# Reading a minibinder's interface with a Micrococcales thioesterase

Let's begin with the surface the binder covered. On our target, a thioesterase from Micrococcales, it consisted of strands carrying both hydrophobic and charged side chains, along with two loops.

The target sequence: MAEYPAYVCTPEVRWSDQDLLGHVNNARVITLIEEARIRWLREAWDRTDVRDRPTLVAGMELNYRRPVVYGPQLSVELGVGRVGRSSYTITCRGIQDGRVAFDGLTVMVMVDAETGEPTALSERERDLLGRYGSFDPEDPTRLD

The starting minibinder, 64 residues long: MSRFEKTREKYKDDPDAAFNVQMDNIFGAEQFENIKNDPETIRAIIPGFEAMGVNVRQLRALLS

Structure prediction before any mutation:
């Protein structure tokens, strides 16, 4: 069975990240997800220079289930969804106080550095991504 | 000229053929068939694909 999560991190939530309602701004949540993804890809692929195999974020969907707040630790879990010819999906969940605060996905497309065109995932990249799975998309808030 | 622009030009008289080539290049036919039943993914990719020059009409239709 595919391993899940592929990556977990605990990004810092600052008091100043909160808006006037006392909740972490949604734009900051997007940034936290992007930072987690970058860290995971650097670690997982043992790459010396990510610019040799650039990717394009082709799309992102994010579902805000509960507010993210200052104080309790935020954990961000990443998984791997669909893997296509030149594309792959990274799923994400943010967990605070034992409950899912947000979940979503990001569709990545591998591109040729010179032309900007979609280019196929290498067999190595495909094998690495294939080791991981994701939370159940029909029940994204279930933690067990 | 990008591959998306080259595909659009090559199939300018048949936009469905251009779209199919683009989806095959990005996802492969099997994964694209699975995506047709995945509205979360479809919603996620429409803005970025449109910016890349993909005609997203067929993707929008899948959400209707």
């Amino acid at each position: 069975m595919a391993e899940y999560p592929a990556y977990v991190c605990t990004p810092e939530v600052r008091w100043s990240d909160q808006d006037l309602l006392g909740h972490v701004n949604n734009a900051r949540v997007i940034t936290l997800i992007e930072e987690a993804r970058i860290r995971w890809l650097r670690e997982a692929w043992d790459r010396t220079d990510v610019r040799d195999r650039p990717t394009l974020v082709a799309g992102m969907e994010l579902n805000y289930r509960r507010p993210v707040v200052y104080g309790p630790q935020l954990s961000v879990e990443l998984g791997v969804g669909r893997v296509g010819r030149s594309s792959y999906t990274i799923t994400c969940r943010g967990i605070q106080d034992g409950r899912v605060a947000f979940d979503g996905l990001t569709v990545m497309v591998m591109v040729d550095a010179e032309t900007g065109e979609p280019t196929a995932l290498s067999e190595r990249e495909r094998d690495l991504l294939g080791r991981y799975g994701s939370f159940d998309p029909e029940d994204p808030t279930r933690l067990d | 000229m990008s591959r998306f622009e080259k595909t659009r030009e090559k199939y300018k008289d048949d936009p469905d053929a251009a779209f199919n080539v683009q989806m095959d290049n990005i996802f492969g036919a099997e994964q694209f068939e699975n995506i047709k039943n995945d509205p979360e993914t479809i919603r996620a990719i429409i803005p970025g694909f449109e910016a890349m020059g993909v005609n997203v009409r067929q993707l929008r239709a899948l959400l209707s």

Every structure and outcome here was computed, and none was measured in a lab.

At the start, the binder's helix 1 met the loop around target Pro118, and helix 2 hydrogen-bonded along target Arg85 to Ser87. Helix 3 rested against target Arg82, while helix 4 covered the strands. We'll compare each mutant with the best design up to that point, the parent sequence. Residues are the binder's unless I assign them to the target.

## p.Asn25Ala

Relative to the parent sequence, p.Asn25Ala strengthened the predicted association and was kept. In helix 2, both residues made a backbone hydrogen bond to target Ser86. The amide side chain was apparently dispensable, though the contacts didn't explain the gain.

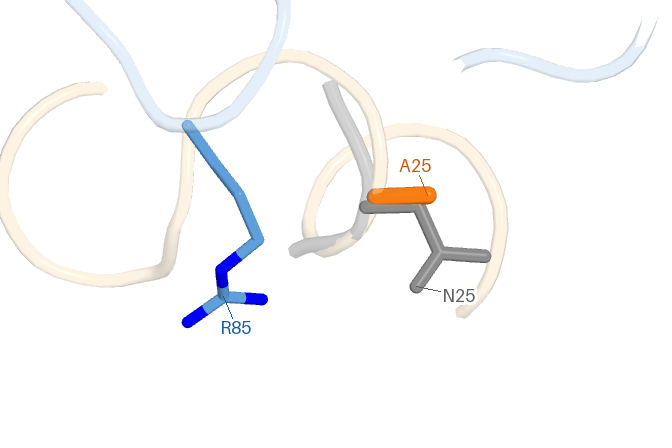
Here is p.Asn25Ala near target Arg85, with the old side chain gray, the new one orange and target residues blue. Dashes in these pictures mark polar contacts in a single prediction; the description keeps to bonds found in a majority of the models.

## p.Gln31Glu

Judged against the parent sequence, p.Gln31Glu conferred improved predicted binding and was carried forward. Glutamine in helix 3 had rested on target Gly84. Glutamate kept that contact and added packing and a salt bridge with target Arg82, so pairing opposite charges probably helped.

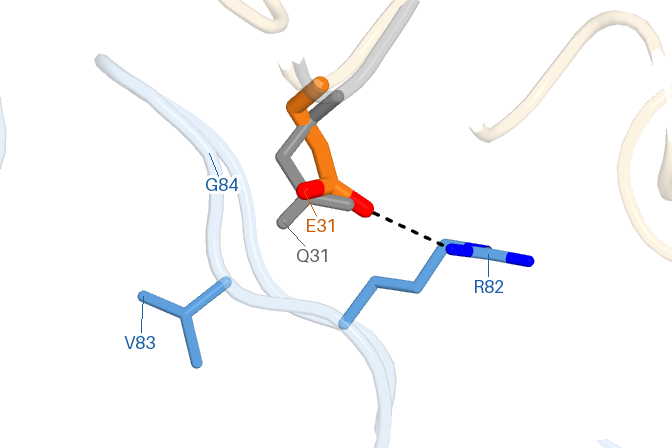
The p.Gln31Glu mutation beside target Arg82, Val83 and Gly84.

## p.Ile35Val

For p.Ile35Val, the computed verdict was beneficial, and valine joined the parent sequence. Both side chains lay against target Arg82 from helix 3, while the mutant's Glu31 lost contact with target Gly84. Why one carbon fewer helped was unclear.

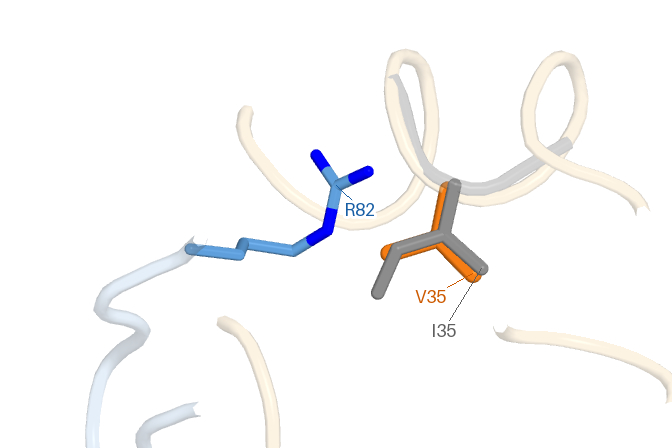
The p.Ile35Val mutation beside target Arg82.

## p.Asp24Leu

The p.Asp24Leu mutation greatly weakened the modelled association relative to the parent sequence and was dropped. Aspartate in helix 2 had offered target Arg85 a salt bridge and a backbone hydrogen bond; leucine scarcely reached it. Losing the charge pair plausibly hurt, although several other contacts also shifted.

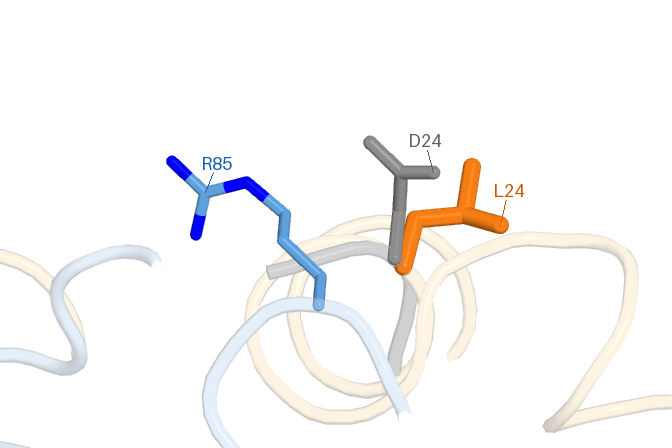
The p.Asp24Leu mutation with target Arg85.

## p.Ala29Tyr and p.Asn34Tyr

Together, p.Ala29Tyr and p.Asn34Tyr conferred much poorer predicted binding, so the parent sequence stood. Both sat in helix 3. Position 29 still only grazed target Arg85, but Tyr34 leaned on target Arg82, which asparagine had hardly touched. That arginine lost its packing with Glu31 and Val35 and its salt bridge with Asp38. Perhaps tyrosine displaced better partners, but neither mutation was tested alone.

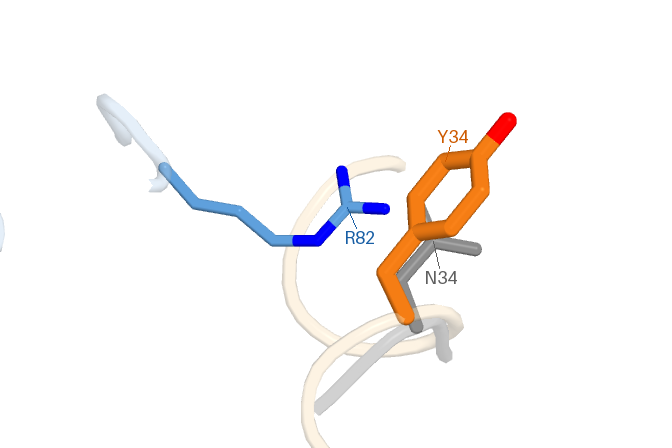
The p.Asn34Tyr mutation beside target Arg82.

## p.Arg3Asp and p.Ala25Asn

The prediction for p.Arg3Asp with p.Ala25Asn came out detrimental, and neither was kept. Arginine in helix 1 had contacted target Leu56 and Gly116, whereas aspartate merely brushed target Arg85. Asn25 added a hydrogen bond to that same target residue, but also undid an earlier favorable mutation. Either change could have contributed.

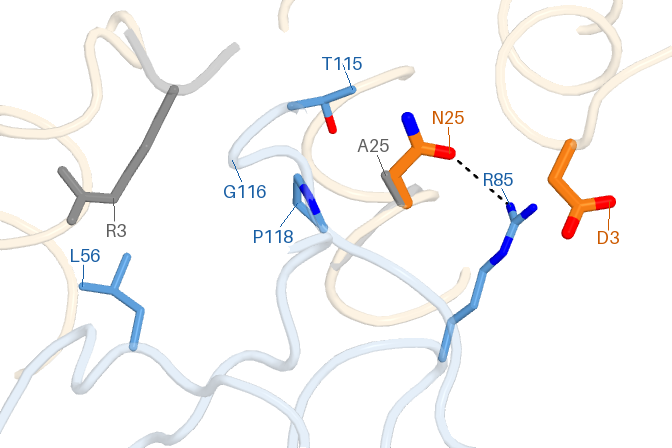
The p.Arg3Asp and p.Ala25Asn mutations with target Leu56, Arg85, Thr115, Gly116 and Pro118.

## p.Ile45Asn

Compared with the parent sequence, p.Ile45Asn sharply weakened the predicted association and was discarded. Isoleucine in helix 4 had sat against target Val107, and the mutant could not be placed reliably. A polar amide presumably made a poor partner for that hydrophobic strand residue.

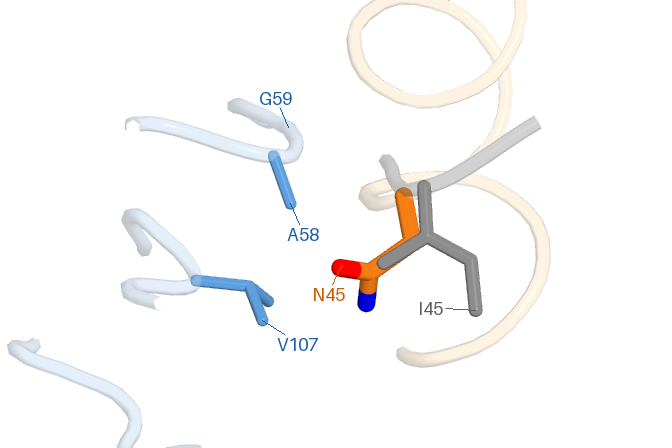
The p.Ile45Asn mutant laid onto the parent's pose, with target Ala58, Gly59 and Val107.

## p.Arg43Pro

Against the parent sequence, p.Arg43Pro conferred greatly diminished computed binding and was rejected. Arginine's salt bridge to target Glu61 vanished, and proline found no lasting contact. Lacking a backbone amide hydrogen, proline may also have distorted helix 4, where Glu40 lost its hydrogen bond to target Asn63.

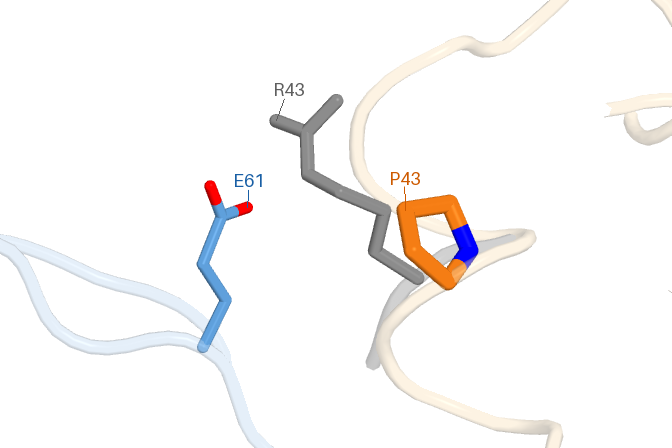
The p.Arg43Pro mutation with target Glu61.

## p.Glu5Lys and p.Ala44Asp

For p.Glu5Lys with p.Ala44Asp, the modelled verdict was strongly detrimental, leaving the parent sequence unchanged. Glu5 in helix 1 had made a backbone hydrogen bond to target Glu117. Ala44 in helix 4 had nestled against target Met60 and Glu61, bonding backbone to backbone with the methionine. No dependable arrangement emerged for the mutant. An acid beside target Glu61 might have been repelled, but we can't separate the two mutations.

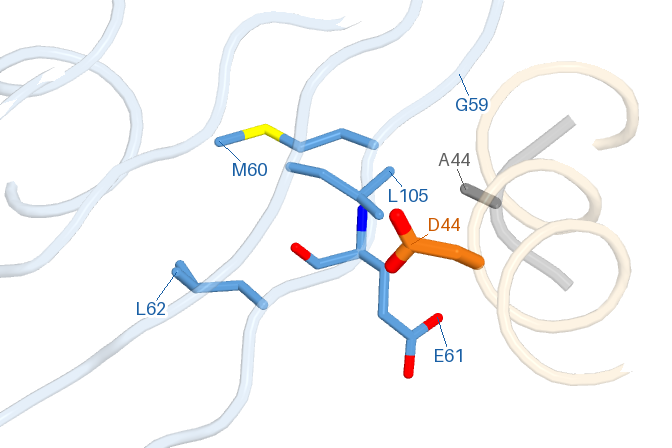
The p.Ala44Asp mutation overlaid on the parent's pose, near target Gly59 to Leu62 and Leu105.

## p.Phe27Gln

With p.Phe27Gln, the predicted association became far weaker, and the parent sequence stayed. Phenylalanine in helix 2 had shared a main-chain hydrogen bond with target Arg85; the mutant's placement was uncertain. Glutamine has the same backbone atoms, so the ring may have helped hold this segment in shape.

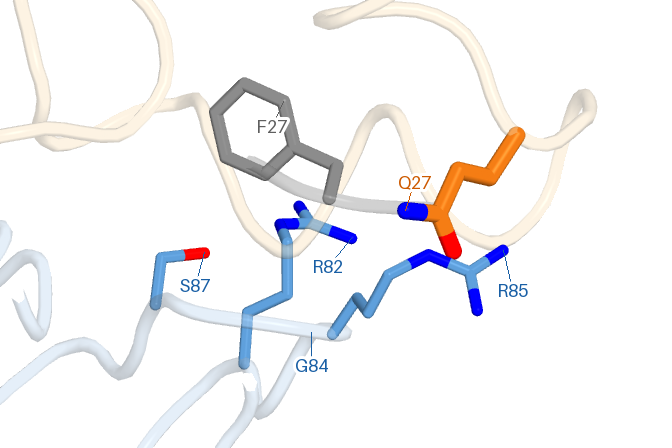
The p.Phe27Gln mutant laid onto the parent's pose, with target Arg82, Gly84, Arg85 and Ser87.

## p.Ile26Gln

Judged against the parent sequence, p.Ile26Gln conferred much weaker expected binding and was set aside. Isoleucine in helix 2 had touched target Pro118 while its backbone bonded to target Arg85, Ser86 and Ser87. The mutant had no trustworthy bound position, suggesting that the hydrophobic side chain had supported that network.

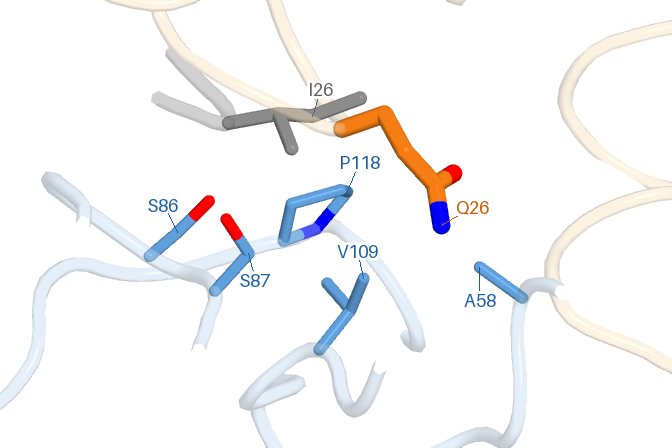
The p.Ile26Gln mutation among target Ala58, Ser86, Ser87, Val109 and Pro118.

## p.Gly28Gln

The computed verdict on p.Gly28Gln was severely detrimental, so glycine stayed. This loop residue had only skimmed target Arg85, yet the mutant's docking was unresolved. Contacts offered little explanation; perhaps the turn needed backbone angles that glycine adopts most easily.

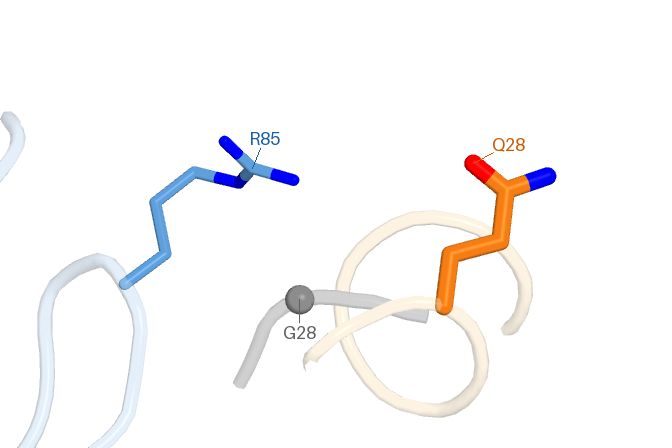
The p.Gly28Gln mutant overlaid on the parent's pose, near target Arg85.

## p.Ala44Phe

Relative to the parent sequence, p.Ala44Phe greatly weakened the modelled association and was dropped. Alanine had fitted closely against target Met60 and Glu61, while phenylalanine gave no convincing complex. Recall the aspartate tried here: both results were consistent with too little room where the backbones met.

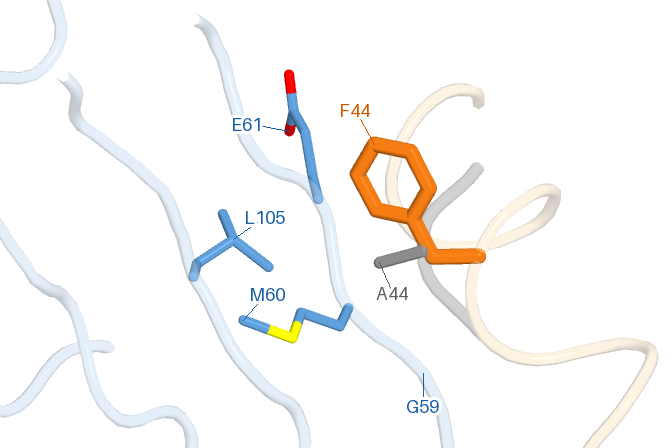
The p.Ala44Phe mutation with target Gly59, Met60, Glu61 and Leu105.

## p.Asp24Lys

The p.Asp24Lys mutation conferred diminished predicted binding, and the parent sequence was retained. Like leucine, lysine gave up the salt bridge and backbone hydrogen bond to target Arg85, hardly contacting it. Both mutants pointed to the value of an acid here, although charge alone couldn't explain why lysine cost less.

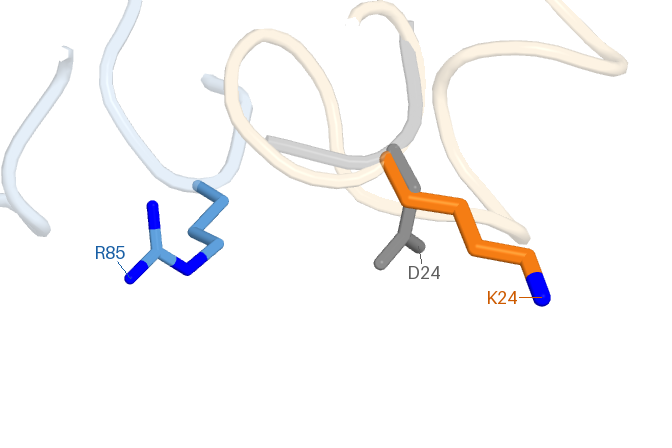
The p.Asp24Lys mutation beside target Arg85.

## p.Val35Gln

For p.Val35Gln, the prediction was heavily detrimental, and valine remained. Glutamine lay against target Arg82 as valine had, so the contacts left this unexplained. With isoleucine also trailing valine, the position seemed to prefer a compact hydrophobic side chain.

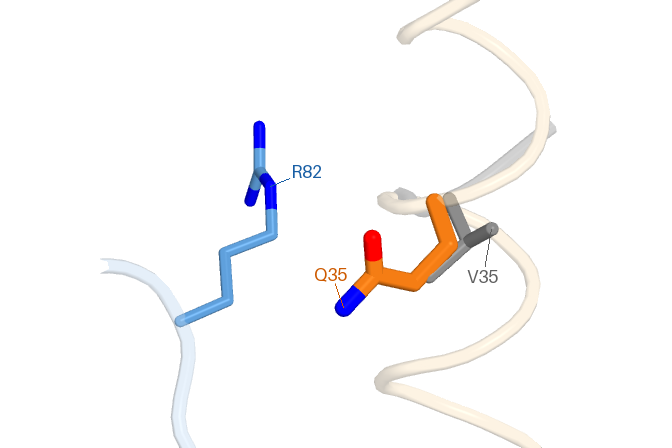
The p.Val35Gln mutation with target Arg82.

## p.Arg3Trp and p.Glu40Val

Relative to the parent sequence, p.Arg3Trp with p.Glu40Val greatly strengthened the predicted association, and both were carried forward. Position 3 traded target Leu56 and Gly116 for packing against target Glu117 and Pro118, plus a main-chain hydrogen bond with target Thr115. Aromatic rings often sit well against proline.

In helix 4, Val40 kept contact with target Glu61, gave up target Leu105 and Asn63, and removed a negative charge near target Asp103. Meanwhile, Ile26 shifted from target Pro118 to target Val109. Better loop packing, less repulsion or both could have explained the gain; no mutant separated them.

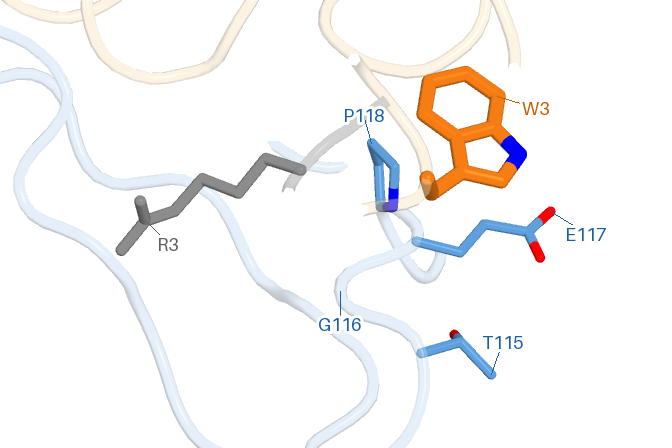
The p.Arg3Trp mutation with target Thr115 to Pro118, the old binder laid onto the new pose.

## p.Phe49Val

Judged against this new parent sequence, p.Phe49Val conferred essentially no change in predicted binding and wasn't adopted. Phenylalanine in helix 4 had covered target Ala58, which valine scarcely reached. However, Ile45 now packed there and Gly48 bonded to that alanine's backbone, possibly compensating.

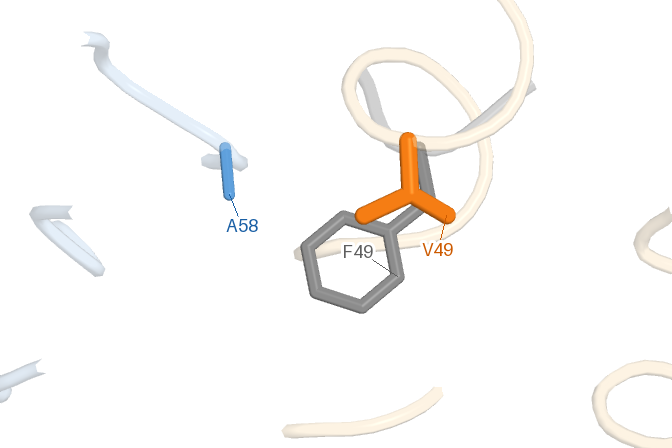
The p.Phe49Val mutation beside target Ala58.

## p.Phe27Asp

The modelled verdict on p.Phe27Asp was strongly detrimental, so the parent sequence held. Where phenylalanine had bonded to the backbone of target Arg85, aspartate yielded no reliable placement. As with glutamine, losing the ring probably mattered, and offering an acid near an arginine did not make up for it.

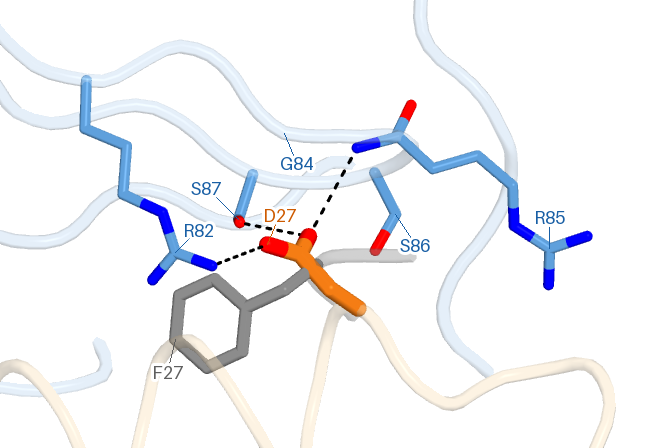
The p.Phe27Asp mutant laid onto the parent's pose, with target Arg82 and Gly84 to Ser87.

## The design and its interface

The best design of the series combined p.Arg3Trp, p.Asn25Ala, p.Gln31Glu, p.Ile35Val and p.Glu40Val. It was predicted to bind far better than the start, with a confidently modelled interface.

Its sequence: MSWFEKTREKYKDDPDAAFNVQMDAIFGAEEFENVKNDPVTIRAIIPGFEAMGVNVRQLRALLS

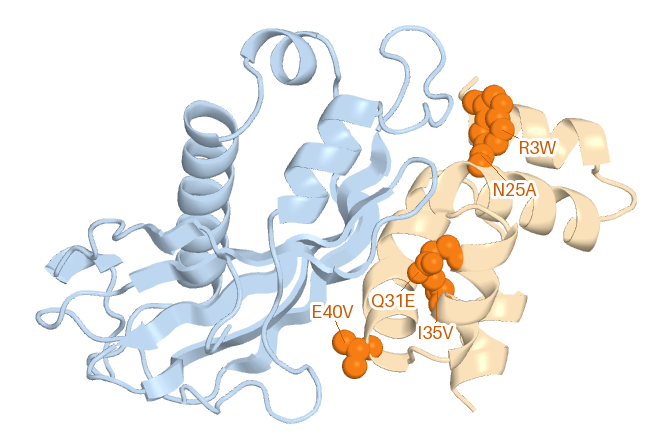
The whole complex, with the target pale blue, the binder pale orange and side chains that differ from the start as orange spheres.

So what did this target want? The predictions favored acids at binder positions 24 and 31, facing target Arg85 and Arg82 respectively, with Asp38 also bridging to the latter and a compact hydrophobic Val35 alongside. They favored Ala25, Ile26 and Phe27, nonpolar residues whose backbones bonded along target Arg85 to Ser87, followed by glycine at 28. Over the strands, they preferred a small Ala44 and a hydrophobic Ile45, with Arg43 paired to target Glu61, while position 49 tolerated valine. Tryptophan at 3 and valine at 40 were favored as a pair.

The same predictions argued against losing the acid at 24, putting polar side chains at 26, 27, 35 or 45, adding bulk at 28 or 44, pairing tyrosines at 29 and 34, or placing proline at 43.